Biochemist: What surface does this antibody Fv cover, and what are the starting sequences?

Structural biologist: It covers a loop and neighbouring helices on a four-helix bundle protein from Bacteroidota.

Target: MTKEELISRFRDFAIANAELIASLPFNIINKNYSNQLIRCSSSSSANYRAACRAKSTADFINKLKIVEEELDETLHFLDLLKHFNNDLSREIAELEKEGNELLSIIVSAINTIRNKIKT

Starting Fv: VH: EVQLVESGGALVQPGRSLRLSCAASGFTFSNYDMHWVRQAPGKGLEWVSGISSNSYQKGYADSVKGRFTISRDNAKNSLYLQVNSLRAEDTALYYCVKSLDDDDDELLSADSLDYWGQGTLVTVSS VL: DIVMTQFPLSLPVTPGEPASISCRSSQSLLFFENNYVLDWYLQKPGQSPQLLIYLASNRASGVPDRFSGSGSGTDFTLKISRVEAEDVGVYYCMQSLDPLTFGQGTRLEIK

In silico complex, binder last:
Amino acid sequence: MTKEELISRFRDFAIANAELIASLPFNIINKNYSNQLIRCSSSSSANYRAACRAKSTADFINKLKIVEEELDETLHFLDLLKHFNNDLSREIAELEKEGNELLSIIVSAINTIRNKIKT
Amino acid sequence: EVQLVESGGALVQPGRSLRLSCAASGFTFSNYDMHWVRQAPGKGLEWVSGISSNSYQKGYADSVKGRFTISRDNAKNSLYLQVNSLRAEDTALYYCVKSLDDDDDELLSADSLDYWGQGTLVTVSS
Amino acid sequence: DIVMTQFPLSLPVTPGEPASISCRSSQSLLFFENNYVLDWYLQKPGQSPQLLIYLASNRASGVPDRFSGSGSGTDFTLKISRVEAEDVGVYYCMQSLDPLTFGQGTRLEIK
Repeated sequence: MTKEELISRFRDFAIANAELIASLPFNIINKNYSNQLIRCSSSSSANYRAACRAKSTADFINKLKIVEEELDETLHFLDLLKHFNNDLSREIAELEKEGNELLSIIVSAINTIRNKIKT
Repeated sequence: EVQLVESGGALVQPGRSLRLSCAASGFTFSNYDMHWVRQAPGKGLEWVSGISSNSYQKGYADSVKGRFTISRDNAKNSLYLQVNSLRAEDTALYYCVKSLDDDDDELLSADSLDYWGQGTLVTVSS
Repeated sequence: DIVMTQFPLSLPVTPGEPASISCRSSQSLLFFENNYVLDWYLQKPGQSPQLLIYLASNRASGVPDRFSGSGSGTDFTLKISRVEAEDVGVYYCMQSLDPLTFGQGTRLEIK
């Protein structure tokens, strides 16, 4: 997978989370968790773009660690929203699947780079 | 220093439409949820609609669902309410309202109704 | 919808005396821990409403300390320790748990 393809995939993921938010009932629970979800999902996309412009290997790893944290937080708020919006659990599970795939890709990239440095 | 100035209220016949506007200043408009609240003459307060700071969440009272549409333009610091298929019971003073908490707070963000404009009057009469 | 019921609907008071207004919700207003999403508003004659109390017990900026809010679950109270002439108006409670609904109002008058 090229970095341009992954940039596009992160962008589409951020958009899909925003579309989920637009489908939620208007109440205080959904409001508060949605504000966090859109922040961290958008941030994961922005920080991956920044990682692709890293100036050093150390800089690249640091930025990928930020992406990892933002993806993990995104999955957290999706799980909370799933709990309070049971009728949307299938739609939310599809986003969780994509988020987990992106997270796996980022973790694998970090581990690969760290193993090259050791050797 | 916060100012909310509503406009667009008029006297109209049933079934007609209006677009209400609210010009905001004195705060970072894009950080706050905004609401419309109405008050029929001599009556109490009724929440009509709310919109999140990023416009992704919108809510409507049951009495206006399908007829009213809330929107905002953060570049113009403006809140809107498109009011369609107007009925006599929609006659009211319509307030533009700013929420108390900005959406950057991490813990609790409730829609307490901090600042209220002076309102714009919609009268629906045959 | 969460129904908000206020009592009394009319409250004549003598200046300098305390006043108490009650609000009852059709379901608990608990959001998190001990946070109850219940607000109090005052509409003075000829004016727009103003926020007095938010999250059941927090005074809004510029609100005198003679105003206090209390309550939990479904039962909430606004107290004015010593009513002043400027306190005349209609008091509304409001819930913002799901989505937003007001009580019918309590008219406070000087007798």

Numbering runs sequentially along each chain. The target offers hydrophobic side chains, including Ile21, Phe26 and Ile28, alongside the positively charged Lys31. All structures and outcomes here are computed predictions, untested by experiment.

Biochemist: In CDR-L3, VL Leu97 makes a backbone-to-backbone hydrogen bond with target Ile28. How does binding shift, if at all, with Leu97Tyr?

Structural biologist: It shifts upward in the prediction, and this variant becomes the current lead. Tyrosine keeps the bond and packs against Ile28, while VL Phe31 gains contact with target Asn32 and VL Val37 with Ile28. The ring probably helps enclose that isoleucine.

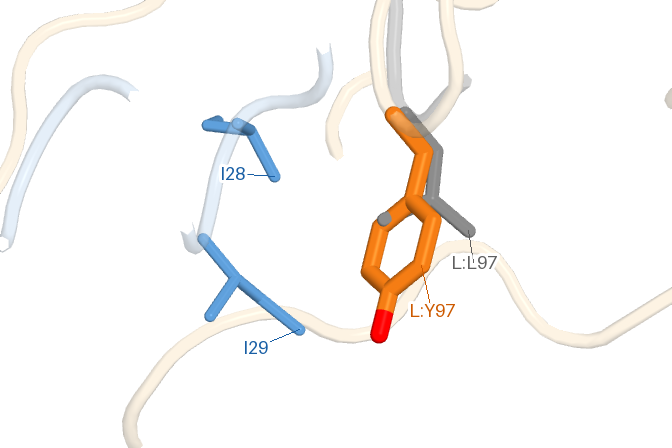
VL Leu97Tyr beside target Ile28 and Ile29, with the old side chain gray, the new one orange and target residues blue. Only one of the repeated predictions is pictured each time, with dashes for its possible hydrogen bonds; a bond that most other predictions lack is treated as absent in the text.

Biochemist: VH Gly59, in CDR-H2, grazes target Phe26. How would you describe the impact of Gly59Leu?

Structural biologist: Strongly negative, the prediction says. No reliable binding arrangement emerges, so I can only suspect that there is too little room for leucine.

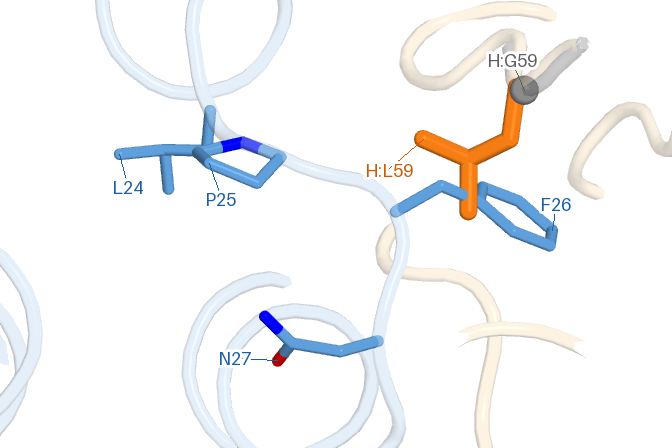
VH Gly59Leu laid onto the earlier design's pose, with target Leu24, Pro25, Phe26 and Asn27.

Biochemist: VH Leu107, in CDR-H3, only brushes target Asn32. Is Leu107Ile positive, negative or null for affinity?

Structural biologist: Null, as modelled. Isoleucine is just as distant, so moving the branch probably matters little.

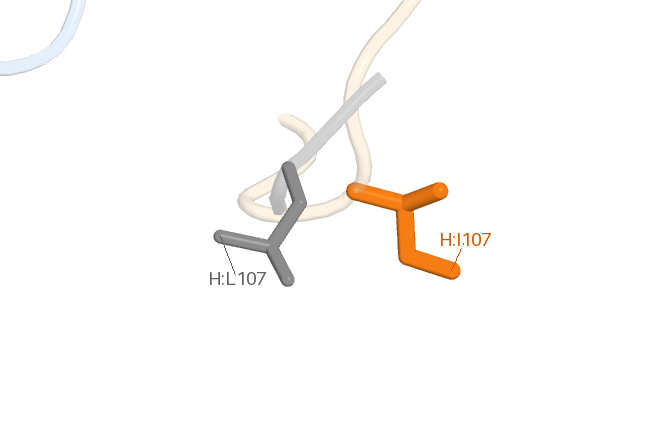
VH Leu107Ile, with no target residue near enough to draw.

Biochemist: VH Gly50, in CDR-H2, has marginal contact with target Phe26. Does binding drop with Gly50Ser?

Structural biologist: No, it is predicted to hold steady. Serine rests against Phe26, but a small polar group probably offers that ring little. The lead keeps glycine.

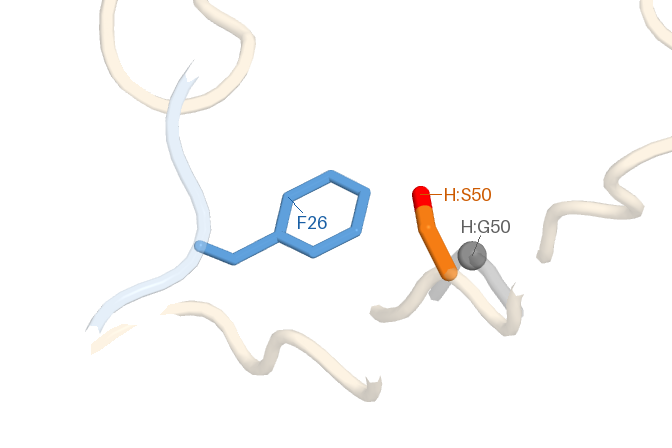
VH Gly50Ser beside target Phe26.

Biochemist: VL Tyr97 hydrogen-bonds to target Ile28 and packs against it. What does Tyr97Trp do to affinity?

Structural biologist: Leaves it about the same, by the prediction. Tryptophan keeps both interactions and reaches target Ile29, and VH Gln57 gains a hydrogen bond to the backbone of target Asn30. The extra contacts bring no clear benefit, so tyrosine stays.

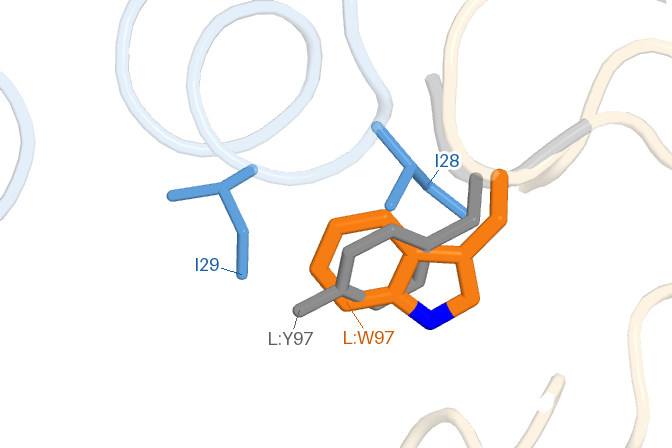
VL Tyr97Trp with target Ile28 and Ile29.

Biochemist: VL Ser96, in CDR-L3, scarcely meets target Ile28. Is Ser96Leu deleterious?

Structural biologist: Yes, severely so in the model. Leucine gets no better hold on Ile28, and VL Tyr97 loses its backbone bond to that residue. New hydrogen bonds from VH Gln57 to target Ser34 and VH Ser109 to target Lys31 do not compensate. The added bulk may distort CDR-L3.

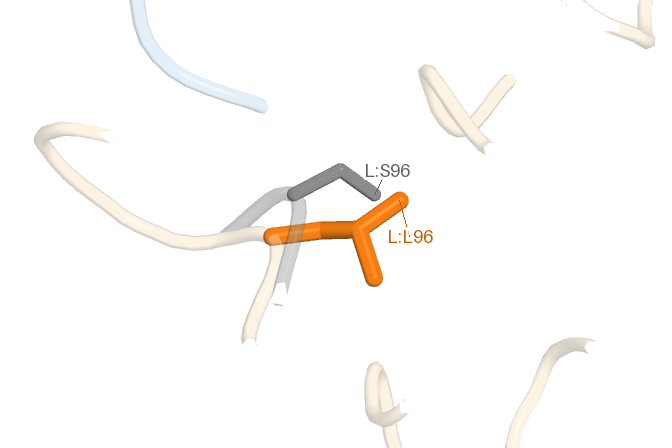
VL Ser96Leu, with no target residue within drawing range.

Biochemist: VH Asp111, in CDR-H3, lies against target Lys31 and forms a salt bridge with it. Which way does Asp111Val shift binding?

Structural biologist: Downward, in the prediction. Valine still touches the lysine but cannot pair with its charge, which is the likely cost.

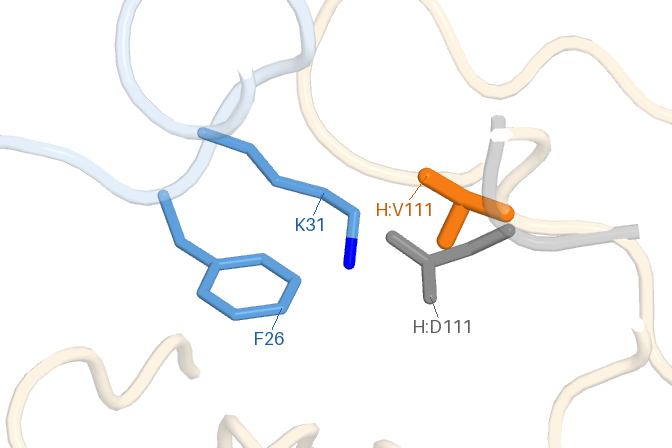
VH Asp111Val with target Phe26 and Lys31.

Biochemist: VH Tyr56, in CDR-H2, sits against target Ala18 and Ile38. What is the impact of Tyr56Leu?

Structural biologist: Predicted to be positive, so this variant is now the current lead. Leucine keeps both contacts and adds target Ile21, although VH Asp111 loses its packing against target Lys31. A branched aliphatic side chain seems to fit this nonpolar helical patch better than a flat ring.

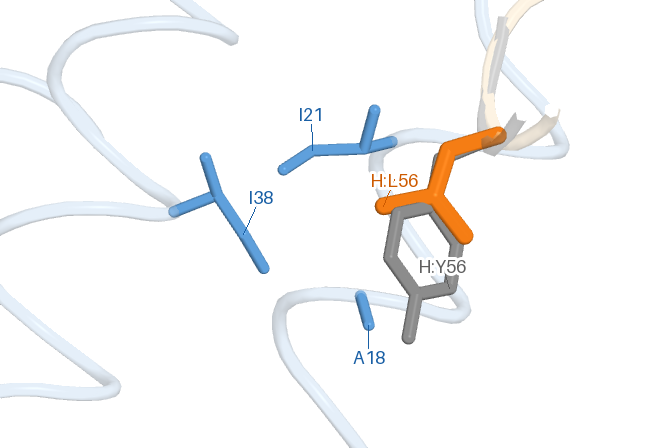
VH Tyr56Leu among target Ala18, Ile21 and Ile38.

Biochemist: VL Pro99, in CDR-L3, just skims target Phe26. How do you rate Pro99Gly for affinity?

Structural biologist: Null, going by the model. Glycine has the backbone NH that proline lacks, and it forms a backbone hydrogen bond with Phe26. Greater flexibility may offset that gain. Proline remains in the lead.

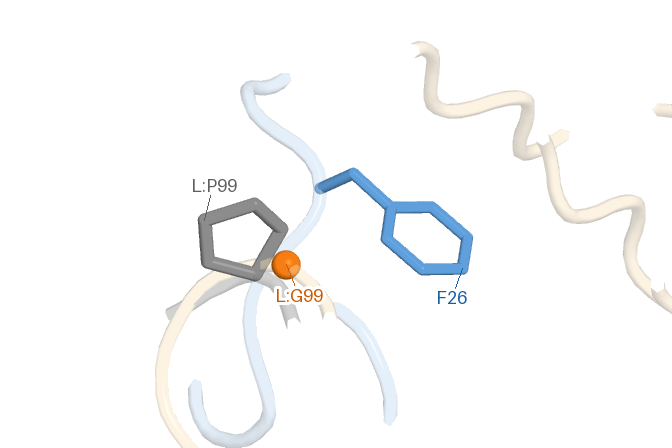
VL Pro99Gly next to target Phe26.

Biochemist: Back to VH Gly50 and its faint contact with target Phe26. Does binding drop with Gly50Trp?

Structural biologist: Yes, it is predicted to drop. Tryptophan contacts target Phe26 and Lys31, and VL Leu100 reaches Phe26. But VH His35 loses Phe26, and VH Leu56 loses target Ala18 and Ile21. So large a ring probably wedges existing contacts apart.

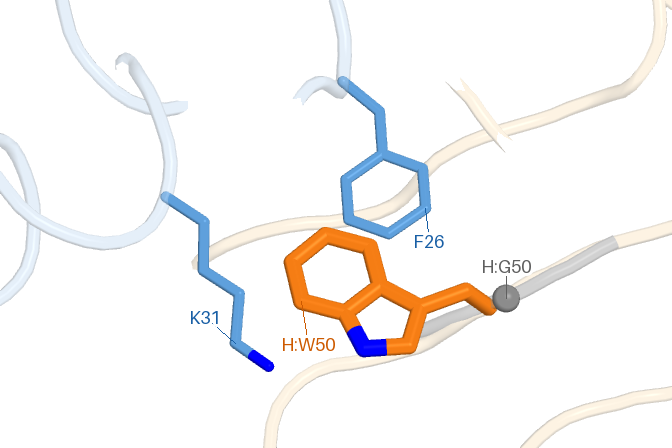
VH Gly50Trp with target Phe26 and Lys31.

Biochemist: VH Asp33, in CDR-H1, forms a salt bridge with target Lys31. What does Asp33His do to affinity?

Structural biologist: Reduces it sharply, the model suggests. Histidine makes no lasting contact with the target, the pose shifts, and VH Leu56 loses target Ile21. That charge pair probably helps hold the whole Fv in position.

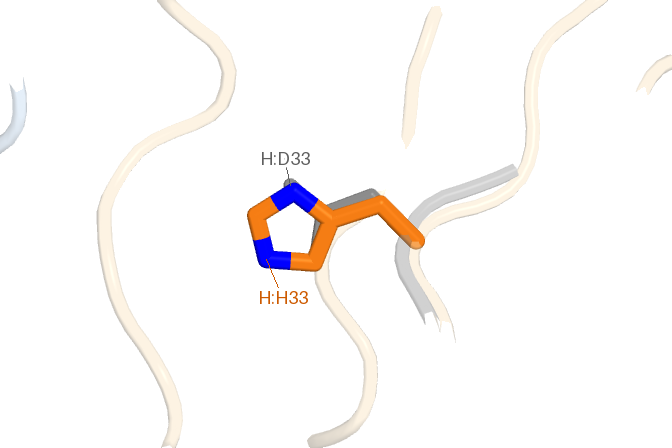
VH Asp33His, with the old binder laid onto the new pose and no target residue close enough to draw.

Biochemist: VH Gly50 still only grazes target Phe26. Is Gly50Ile deleterious?

Structural biologist: No, it is predicted to be neutral. Isoleucine packs against Phe26, but VH His35 and Trp47 lose that ring, and VH Leu56 loses target Ile21. It seems merely to trade contacts, and glycine stays.

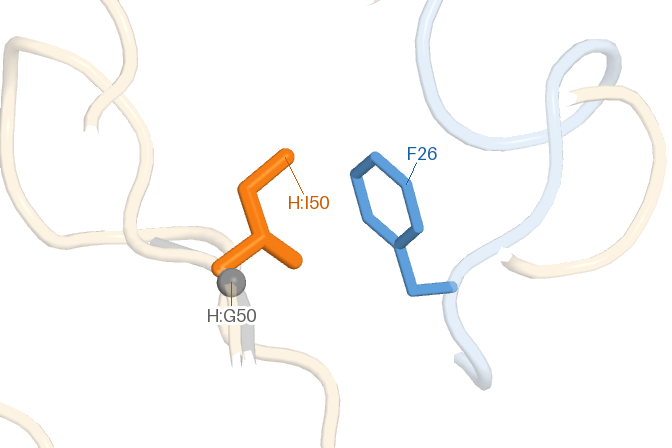
VH Gly50Ile beside target Phe26.

Biochemist: And VH Gly59, also at the fringe of target Phe26: how does binding shift with Gly59Asp?

Structural biologist: Far downward, in the prediction. Aspartate touches Phe26 and hydrogen-bonds to its backbone, while VH Trp47 loses contact with it. Burying a charge may be costly, but since leucine also fares badly, the simpler inference is that this spot needs glycine's small size or backbone freedom.

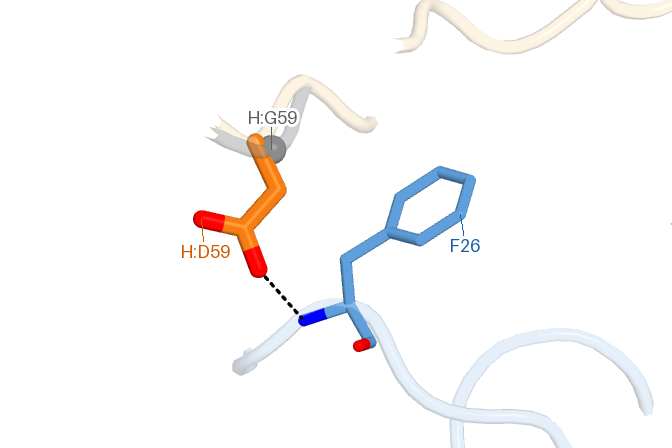
VH Gly59Asp next to target Phe26.

Biochemist: VL Pro99 has only that slight contact with target Phe26. How would you describe the impact of Pro99Leu?

Structural biologist: Positive, as modelled, making this variant the current lead. Leucine forms the backbone hydrogen bond with Phe26 and also packs against it. Glycine makes the bond without improving the outcome, so the hydrophobic side chain probably makes the difference.

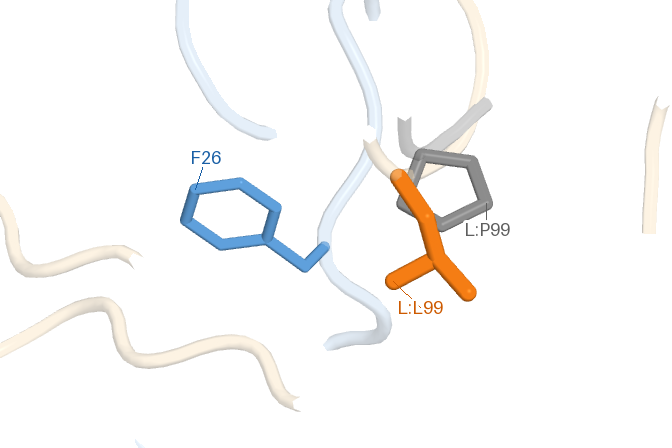
VL Pro99Leu beside target Phe26.

Biochemist: VL Asp98, in CDR-L3, rests against target Asn27. Is Asp98Ser positive, negative or null?

Structural biologist: Null is the prediction. Serine only brushes target Phe26 and Asn27, which suggests that the aspartate's contact contributes little. The lead is unchanged.

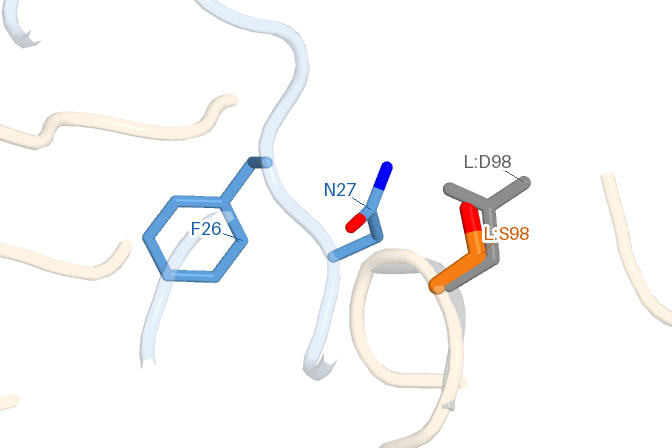
VL Asp98Ser with target Phe26 and Asn27.

Biochemist: VL Tyr97 still has its backbone bond and packing with target Ile28. With VH Leu56 and VL Leu99 in place, does binding drop with Tyr97Trp?

Structural biologist: No, predicted binding holds steady. Tryptophan again keeps the Ile28 interactions and adds target Ile29. Tyrosine apparently supplies enough aromatic surface already, and it stays.

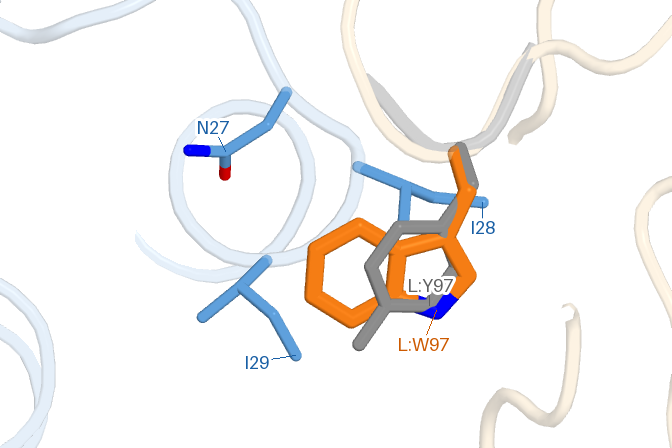
VL Tyr97Trp with target Asn27, Ile28 and Ile29.

Biochemist: Which design comes out best overall?

Structural biologist: The one carrying VH Tyr56Leu and VL Leu97Tyr/Pro99Leu. It is predicted to bind far better than the starting Fv, with a confidently modelled interface.

Final Fv: VH: EVQLVESGGALVQPGRSLRLSCAASGFTFSNYDMHWVRQAPGKGLEWVSGISSNSLQKGYADSVKGRFTISRDNAKNSLYLQVNSLRAEDTALYYCVKSLDDDDDELLSADSLDYWGQGTLVTVSS VL: DIVMTQFPLSLPVTPGEPASISCRSSQSLLFFENNYVLDWYLQKPGQSPQLLIYLASNRASGVPDRFSGSGSGTDFTLKISRVEAEDVGVYYCMQSYDLLTFGQGTRLEIK

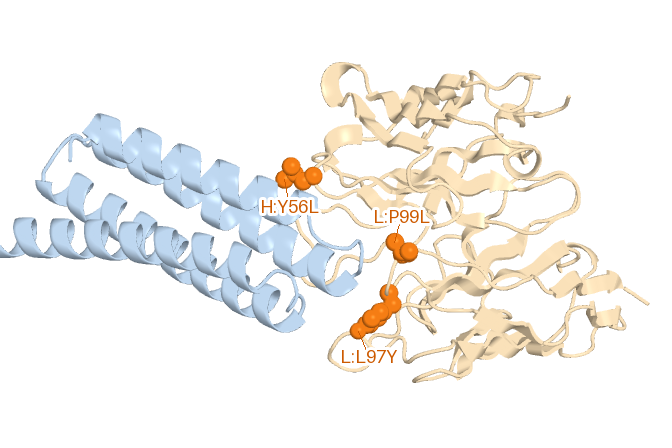
The final complex, with the target pale blue, the binder pale orange and the side chains that differ from the start as orange spheres.

Biochemist: So what does this target want from a binder?

Structural biologist: The predictions favor hydrophobic packing on target Phe26 and Ile28, combined with hydrogen bonds to their backbones. That means an aromatic residue at VL 97, where tyrosine is enough, and leucine at VL 99. VH Trp47 and Gln57 also meet Phe26, while VL Phe31, VL Val37 and VH Leu108 surround Ile28. For the helical patch of target Ala18, Ile21 and Ile38, they favor leucine over tyrosine at VH 56.

They also favor negative charge around target Lys31, which pairs with VH Asp33, Asp103 and Asp111 in the final model. Replacing Asp111 lowers predicted binding, and replacing Asp33 lowers it greatly.

They argue against losing those charges, putting leucine or aspartate at VH Gly59, adding bulk at VL Ser96, or placing something as large as tryptophan at VH 50. Modest changes at VH 50, VH 107 and VL 98 are tolerated without gain. New contacts seem to help most when they leave the existing hold on the target intact.